The starting design is an antibody Fv directed at GroES, a bacterial co-chaperonin. The structures and binding effects described here may be plausible, but all are computed rather than measured.

The target sequence is: MKFRPLGERVLVERVEEDTKTSSGIIIPDNAKEKPLMGIVKAVSAKIKDDKILKENDKVVFGKYKGAEIKLDSKEFIVLELDDILGVIEK

The starting design is: VH: QVQLQQSGAEVKKPGESLKISCEASGYIFTDYYIGWVRQMPGKGLEWMGIIFPGDGDTRYSPPFQGQVTITADRSITTAYLEWSSLKASDTAMYYCARIGLLTDPDGMDPWGQGTLVTVSS VL: DIQMTQSPDSLAVSLGERATINCESSQTLYLSFYKKNDLAWYQQKPGQPPKLLISWASTRASGVPDRFSGSGSGTSFTLTISSLQAEDVAVYYCQQDLRLPLTFGQGTRLEIK

Predicted starting complex, target first:
């Protein structure tokens, strides 16, 4: 089953961060709650066209944000762009 | 000293409206989420929803979405839980609690003293 | 939603003995930014609001006696009372604070044997 986000939404799968070095991980100062990490699995047409985010981007978002959905017995989070605090770049 | 002071017990009839309050003191009200928790007689704790008074961002647990309204008044540092039409099944103890942020430990601390709501004919 | 399941539903323990309460979550509670598990334990004595005992799975809240300890990680957690006192008669709840909706375990009733 494929899911296509509409509007300014992205589909994200929550991930655990590697426990090795984390010296580059910075909690954004605009956070209201403790952050989570996730991997982008799909983006809306608008986000794709504007090149804001792409599949496999690693994102940081507030743990109270988004809506959970289940696709083929696997859990995902639908986030609005404004829910995303930032992208972890390599 | 951080405190949450709730309004007093209520005895109501089905169909009546009710708004109960949770007044915060001893911290910056607009910097923390406040959550509401229901405890039905003899039952466990059920999270109802949260509000961030700083911007009014409000989230509900699915069973309570559309059943109650959570609001806050920043000018008097008070959060509210409101029913437009009470049911007998709304009879319960209701708690407010502050939810920690960022570097704070997780969990709800402090809790209000509770507001008992009794709905009966 | 993250389901929280406690065991046992109730237990009776003699004064001065060890009490152990287990909590299992349906998903990991590990929060990578803090390298800790986002699980709390609460004590609710009769007629009182809940009181925070343990945060981050193992950190005692201010004013909580040393006999209370939390342990575990991932999906499996334990609250231990090393030497039960009479004032420890209460219902104990675990709670995940990782994602909305926030969820509690069903509670464990602790009594003096």
């Amino acid at each position: 089953m494929k899911f296509r986000p509409l509007g300014e939404r992205v589909l994200v799968e929550r991930v655990e961060e590697d426990t090795k070095t984390s010296s580059g991980i910075i909690i954004p100062d605009n956070a209201k709650e403790k952050p989570l990490m996730g991997i982008v699995k799909a983006v809306s047409a608008k986000i794709k066209d504007d090149k804001i985010l792409k599949e496999n981007d690693k994102v940081v978002f507030g743990k109270y944000k988004g809506a959970e959905i289940k696709l083929d017995s696997k859990e995902f989070i639908v986030l609005e762009l404004d829910d995303i605090l930032g992208v972890i770049e390599k | 000293q951080v405190q949450l002071q709730q309004s007093g017990a209520e005895v109501k009839k089905p169909g009546e409206s009710l708004k109960i309050s949770c007044e915060a003191s001893g911290y910056i009200f607009t910097d923390y989420y406040i959550g509401w928790v229901r405890q039905m007689p003899g039952k466990g704790l059920e999270w109802m929803g949260i509000i961030f008074p700083g911007d009014g961002d409000t989230r509900y647990s699915p069973p309570f979405q559309g059943q109650v309204t959570i609001t806050a008044d920043r000018s008097i540092t008070t959060a509210y839980l409101e029913w437009s039409s009470l049911k007998a099944s709304d009879t319960a103890m209701y708690y407010c609690a502050r939810i920690g942020l960022l570097t704070d430990p997780d969990g709800m601390d402090p809790w209000g003293q509770g507001t008992l709501v009794t709905v009966s004919s | 939603d993250i389901q929280m399941t406690q065991s046992p539903d109730s237990l009776a323990v003699s004064l001065g003995e060890r009490a152990t309460i287990n909590c299992e979550s349906s998903q990991t509670l590990y929060l990578s930014f803090y390298k800790k598990n986002d699980l709390a334990w609460y004590q609710q004595k009769p007629g009182q609001p809940p009181k925070l005992l343990i945060s981050w799975a193992s950190t005692r809240a201010s004013g909580v006696p040393d006999r209370f300890s939390g342990s575990g990680s991932g999906t499996s957690f334990t609250l231990t009372i090393s030497s039960l006192q009479a004032e420890d008669v209460a219902v104990y709840y675990c709670q995940q604070d990782l994602r909305l909706p926030l969820t509690f375990g069903q509670g464990t009733r602790l009594e003096i044997k």

H: and L: mark the binder's heavy and light chains, each numbered sequentially, and unprefixed residues belong to the target.

The Fv sits on two lysine-bearing target loops, K32 to K34 and K63 to K65. H:D55 and H:D57 pair with K32, L:D38 and L:D97 pair with K63, and H:Y33 lies against both loops. The light chain also covers a hydrophobic patch around I25, P35, L36 and M37. Each mutant is made from the parent sequence, meaning the best design so far, and compared with it.

Does L:S32N strengthen or weaken the complex with the target?

It is predicted to weaken it. The serine rests against E17, whereas the asparagine mutant cannot be placed reliably on the target. This spot in CDR-L1 may have little room for a larger side chain.

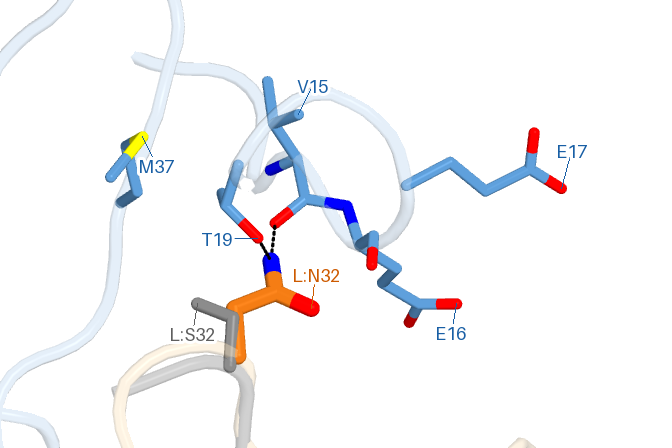
L:S32N near E16, E17 and T19, with the old side chain gray, the new one orange and target residues blue. Only one of the repeated predictions is pictured each time, with dashes for its possible hydrogen bonds; the text follows the consensus of the predictions, so the two can differ.

Does the L:Y30H/L:R99N mutant represent an improvement in binding?

No, a predicted regression, with no dependable pose. In the parent, L:Y30 touches E16, while L:R99 lies along L36 and I77 and forms a salt bridge with E68. Asparagine lacks arginine's reach and charge, but either substitution could be responsible.

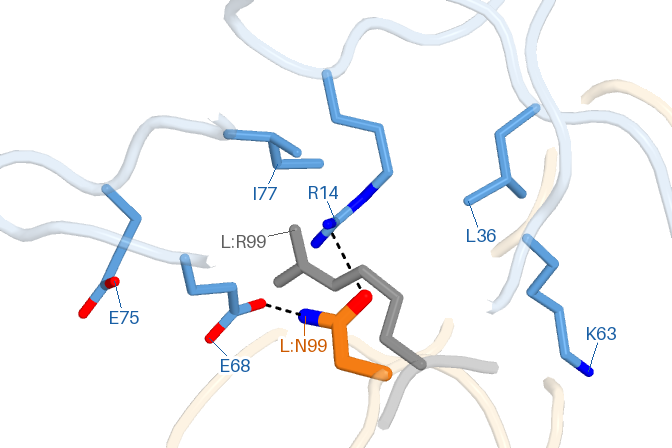
L:R99N with target residues including L36, E68 and I77.

If you tried L:L100Y, what outcome for binding would you anticipate?

A decline is predicted. Leucine packs against Y64, and with tyrosine the binder's placement becomes uncertain. A bigger, more rigid side chain may fit poorly beside the target's ring.

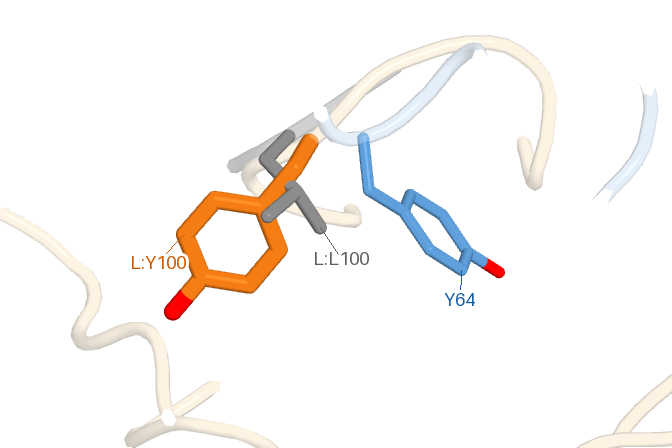
L:L100Y beside the target's Y64.

Is L:F33L/L:L100P likely to make the binder stickier?

Yes, it is predicted to be stickier, and it becomes the parent sequence. L:L33 keeps phenylalanine's contacts with I25, P35 and M37 but gives up L36 and V60, and L:P100 still meets Y64. Elsewhere, L:Y30 gains hydrogen bonds to R14 and D18, while L:D1 loses both a backbone hydrogen bond and a like-charge encounter with E68. Leucine may settle more easily into the hydrophobic patch, or proline may steady CDR-L3; their effects cannot be separated here.

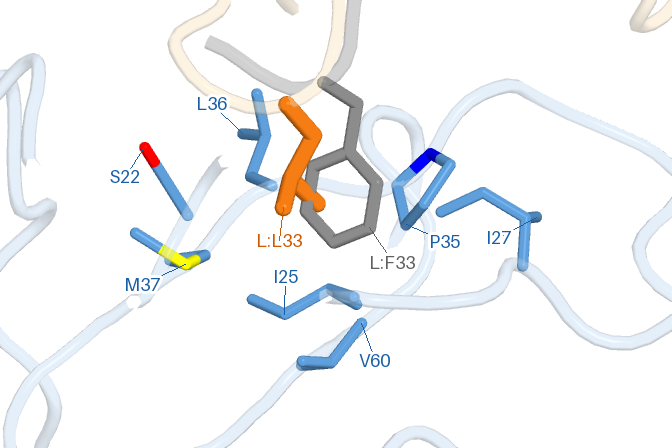
L:F33L among target residues including I25, P35, L36 and M37.

Does H:L101G leave binding unchanged?

No, predicted binding goes up, and the glycine is carried forward. Both residues hydrogen bond to K34 through the backbone, so that bond needs no side chain. Neighboring H:L102 gains contact with E33, suggesting that glycine lets CDR-H3 fit the target more closely.

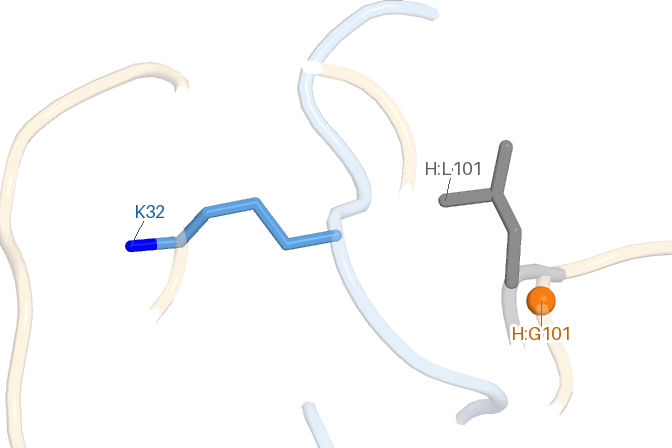
H:L101G with the target's K32.

Does L:P100Q improve binding to the target?

No, it makes predicted binding much worse. Glutamine keeps the contact with Y64 and adds a hydrogen bond to its backbone, and L:D97 gains bonds to K63 and Y64. However, H:Y33 loses its packing with K32 and L:L98 with L36, while R14 loses its bond to L:T28 and ends up near the positive L:R99. The new polar bonds apparently cannot pay for the wider disturbance.

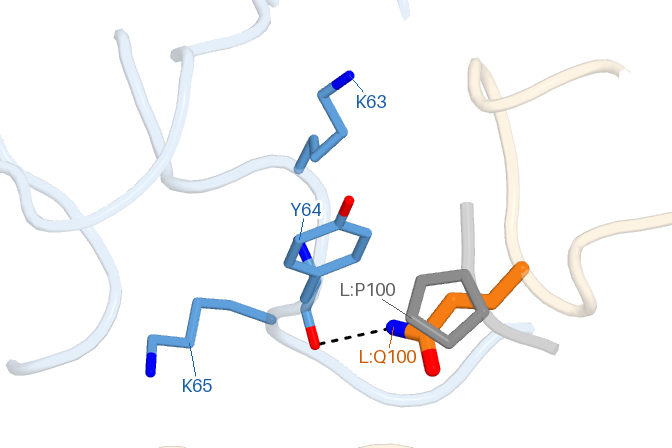
L:P100Q alongside K63, Y64 and K65.

Does H:D106Q strengthen or weaken the complex?

It greatly weakens the modelled complex. The aspartate forms salt bridges with K34 and K63, linking both target loops, and the mutant has no convincing pose. Glutamine can hydrogen bond but is neutral, so the missing negative charge is a likely cause.

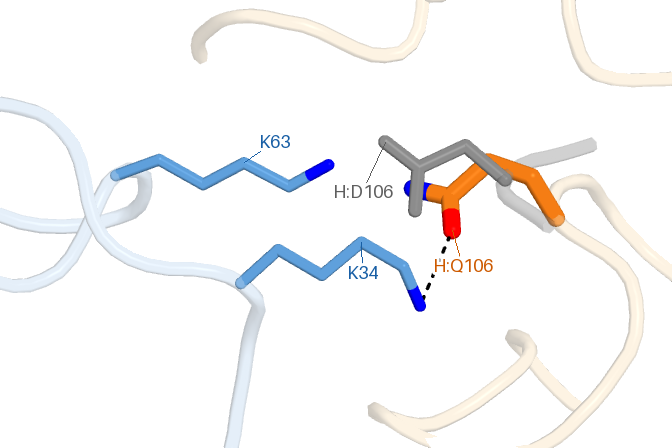
H:D106Q with the target's K34 and K63.

Does the H:Y33F/L:W56R mutant represent an improvement?

No, a large predicted regression, with the binding position unresolved. H:Y33 packs against K32, E33 and Y64 and hydrogen bonds to E33 and K65, whereas L:W56 only grazes K34. Phenylalanine removes the hydroxyl, and arginine brings positive charge near a lysine. Either or both could matter.

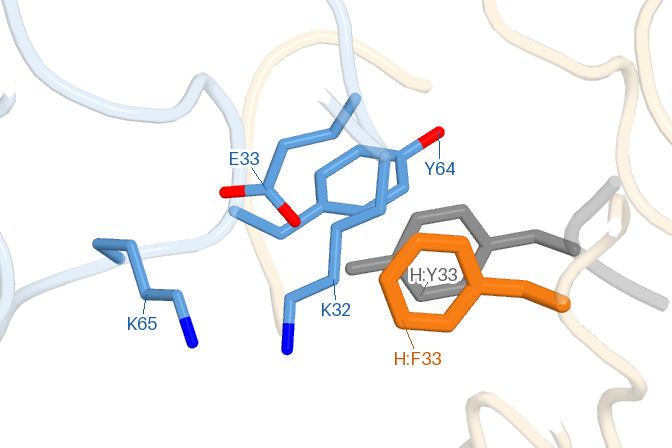
H:Y33F amid K32, E33, Y64 and K65.

If you tried H:D57W/H:D104V, what would you anticipate?

A steep decline in predicted binding. H:D57 forms a salt bridge with K32, and the backbone of H:D104 bonds to K34; the mutant yields no trustworthy arrangement. Trading acids for hydrophobic residues probably suits this lysine-rich surface poorly, though each substitution's share is unknown.

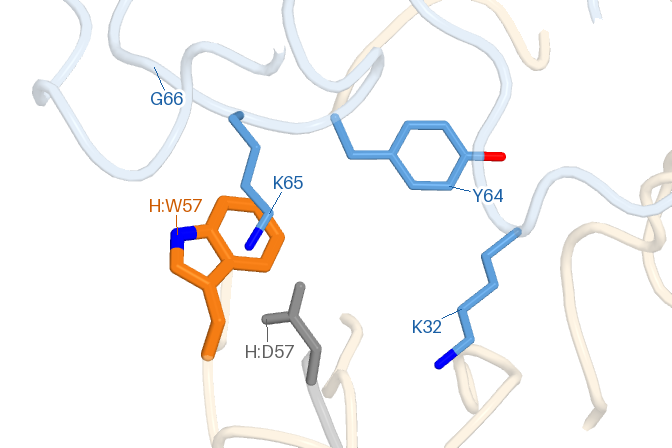
H:D57W near K32, Y64, K65 and G66.

Is L:L102G likely to make the binder stickier?

No, it is expected to be less sticky. The leucine leans on Y64, while glycine makes no lasting target contact. L:D97 picks up interactions with K63 and Y64, but L:Y30 loses its hydrogen bond to D18. Reduced nonpolar cover for Y64 may account for the drop.

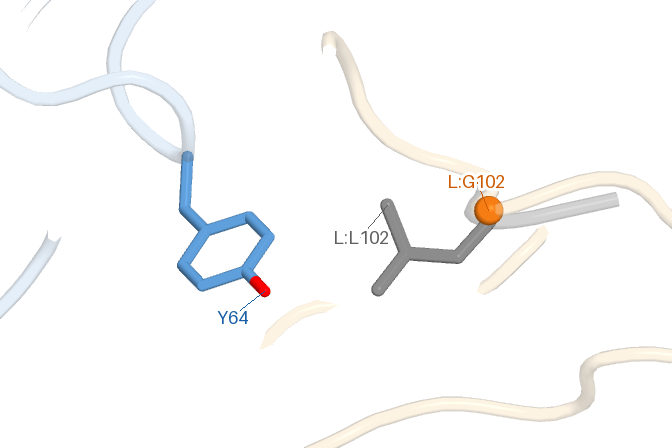
L:L102G next to the target's Y64.

Does H:D104N leave binding unchanged?

No, computed binding goes down sharply, and no reliable pose emerges. The parent's bond from this position to K34 uses the backbone, which asparagine also has, so that contact does not explain the result. Since the side chains are similar in size, the charge may matter, either attracting the target's lysines or holding CDR-H3 in shape.

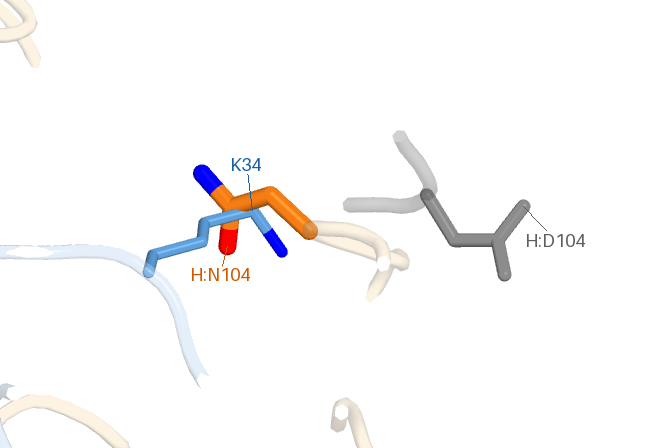
H:D104N near K34, with the mutant laid onto the parent's pose.

Does H:Y33G improve binding?

No, it is predicted to make binding far worse. Glycine keeps none of tyrosine's contacts with K32, E33, Y64 and K65. H:F52 switches from K32 to E33 and Y64, H:D55 switches from K32 to K65, and H:I50 loses Y64. The tyrosine seems to organize its neighbors as well as grip the target.

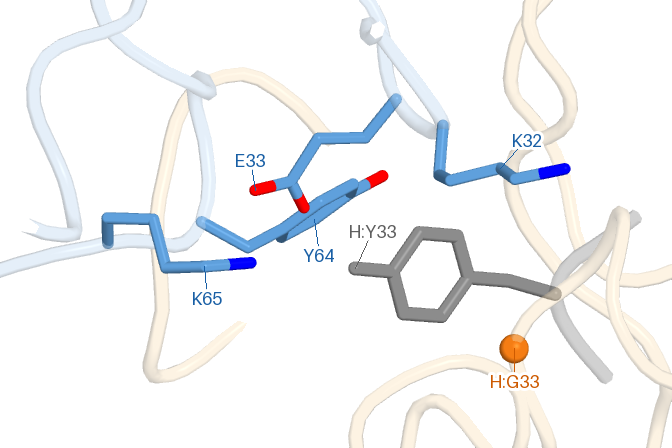
H:Y33G with K32, E33, Y64 and K65.

Does L:D97Y strengthen or weaken the complex?

It weakens it considerably in the prediction. The backbone bond to K63 survives, another forms to Y64, and L:Y34 gains one to P35. Yet H:L102 loses its packing with I27 and H:D106 with K34, while R14 loses its bond to L:T28 and comes near L:R99. The bulky ring may push the surrounding loops out of position.

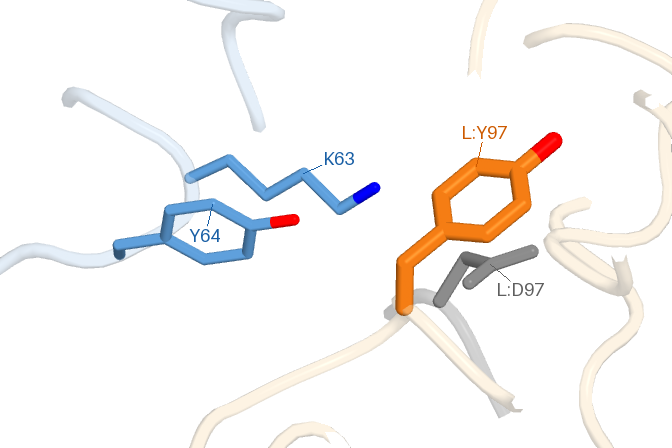
L:D97Y beside K63 and Y64.

Does the H:P53A mutant represent an improvement?

Yes, a predicted improvement, and it becomes the parent sequence. Neither proline nor alanine touches the target consistently, so the contacts offer no explanation. Alanine might relax the CDR-H2 loop that presents H:F52, H:D55 and H:D57 to K32.

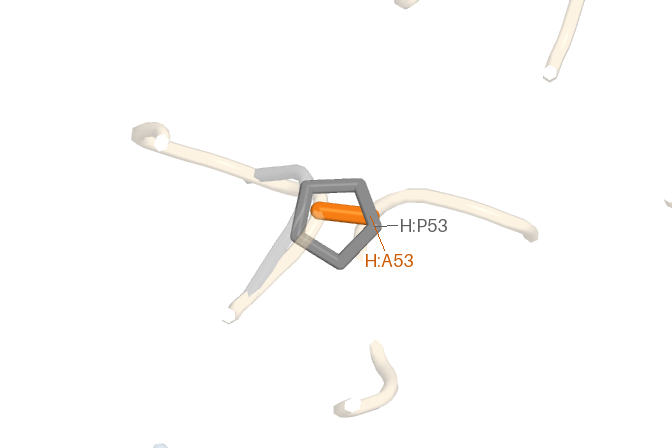
H:P53A, with no target residue close enough to draw.

If you tried H:T103K, what outcome would you anticipate?

Essentially no change in predicted binding, so the parent keeps its threonine. Neither side chain makes a persistent target contact, which may be why a positive charge is tolerated here.

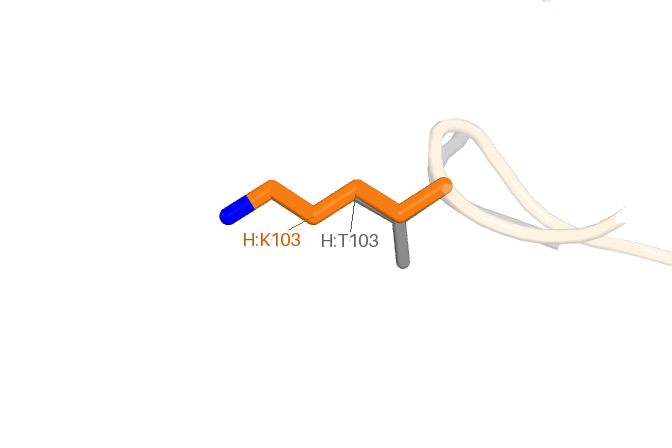
H:T103K, with the target too distant to appear.

Is L:D97S likely to make the binder stickier?

No, predicted binding is about the same, and the aspartate stays. Both residues bond to K63 through the backbone. Taken with L:D97Y, this suggests that small size matters more than charge at this position.

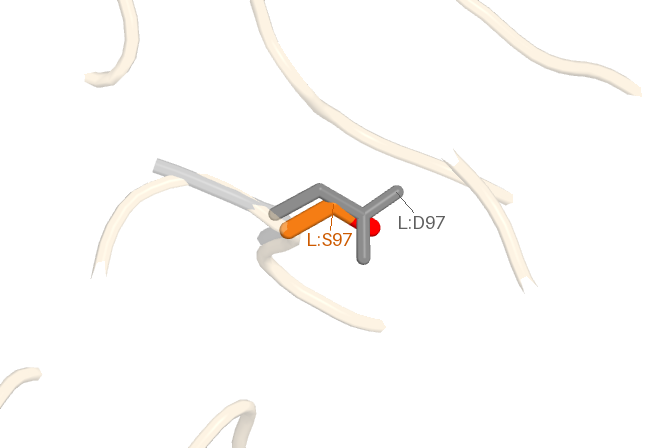
L:D97S, with no target residue within drawing range.

The best design overall combines H:P53A/H:L101G with L:F33L/L:L100P. It is predicted to bind far better than the starting design, and its interface is modelled with moderate confidence.

Its sequence is: VH: QVQLQQSGAEVKKPGESLKISCEASGYIFTDYYIGWVRQMPGKGLEWMGIIFAGDGDTRYSPPFQGQVTITADRSITTAYLEWSSLKASDTAMYYCARIGGLTDPDGMDPWGQGTLVTVSS VL: DIQMTQSPDSLAVSLGERATINCESSQTLYLSLYKKNDLAWYQQKPGQPPKLLISWASTRASGVPDRFSGSGSGTSFTLTISSLQAEDVAVYYCQQDLRPPLTFGQGTRLEIK

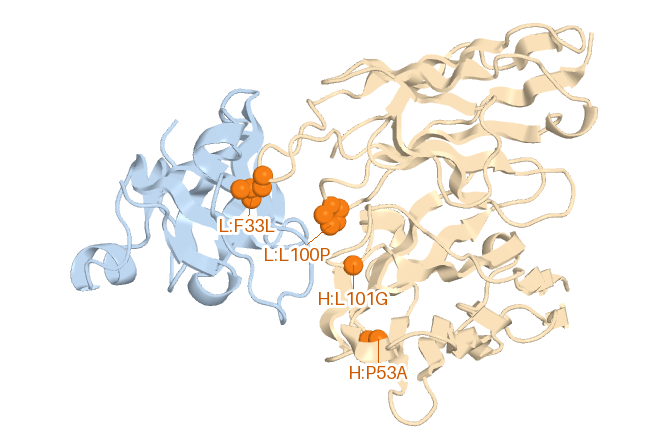
The whole final complex, with the target pale blue, the binder pale orange and side chains that differ from the start as orange spheres.

What, then, does this target want from a binder?

The predictions favor acidic side chains around its lysines. The clearest cases are H:D106, between K34 and K63, and H:D104, despite its backbone contact. H:D55 and H:D57 at K32, L:D38 at K63 and the oppositely charged L:R99 at E68 also form salt bridges, though none is tested alone.

They also favor tyrosine at H:33, spanning both target loops, and nonpolar packing around Y64 from L:P100 and L:L102. Leucine at L:33 serves the hydrophobic patch, although its gain is seen only together with L:P100. Small residues are preferred at H:53 and H:101, possibly for loop shape.

The predictions argue against neutralizing the two CDR-H3 acids that meet K34, cutting H:Y33 or L:L102 back to glycine, adding bulk at L:32 or L:97, and placing tyrosine or glutamine at L:100. An extra hydrogen bond appears to be worth little when it comes at the cost of packing elsewhere.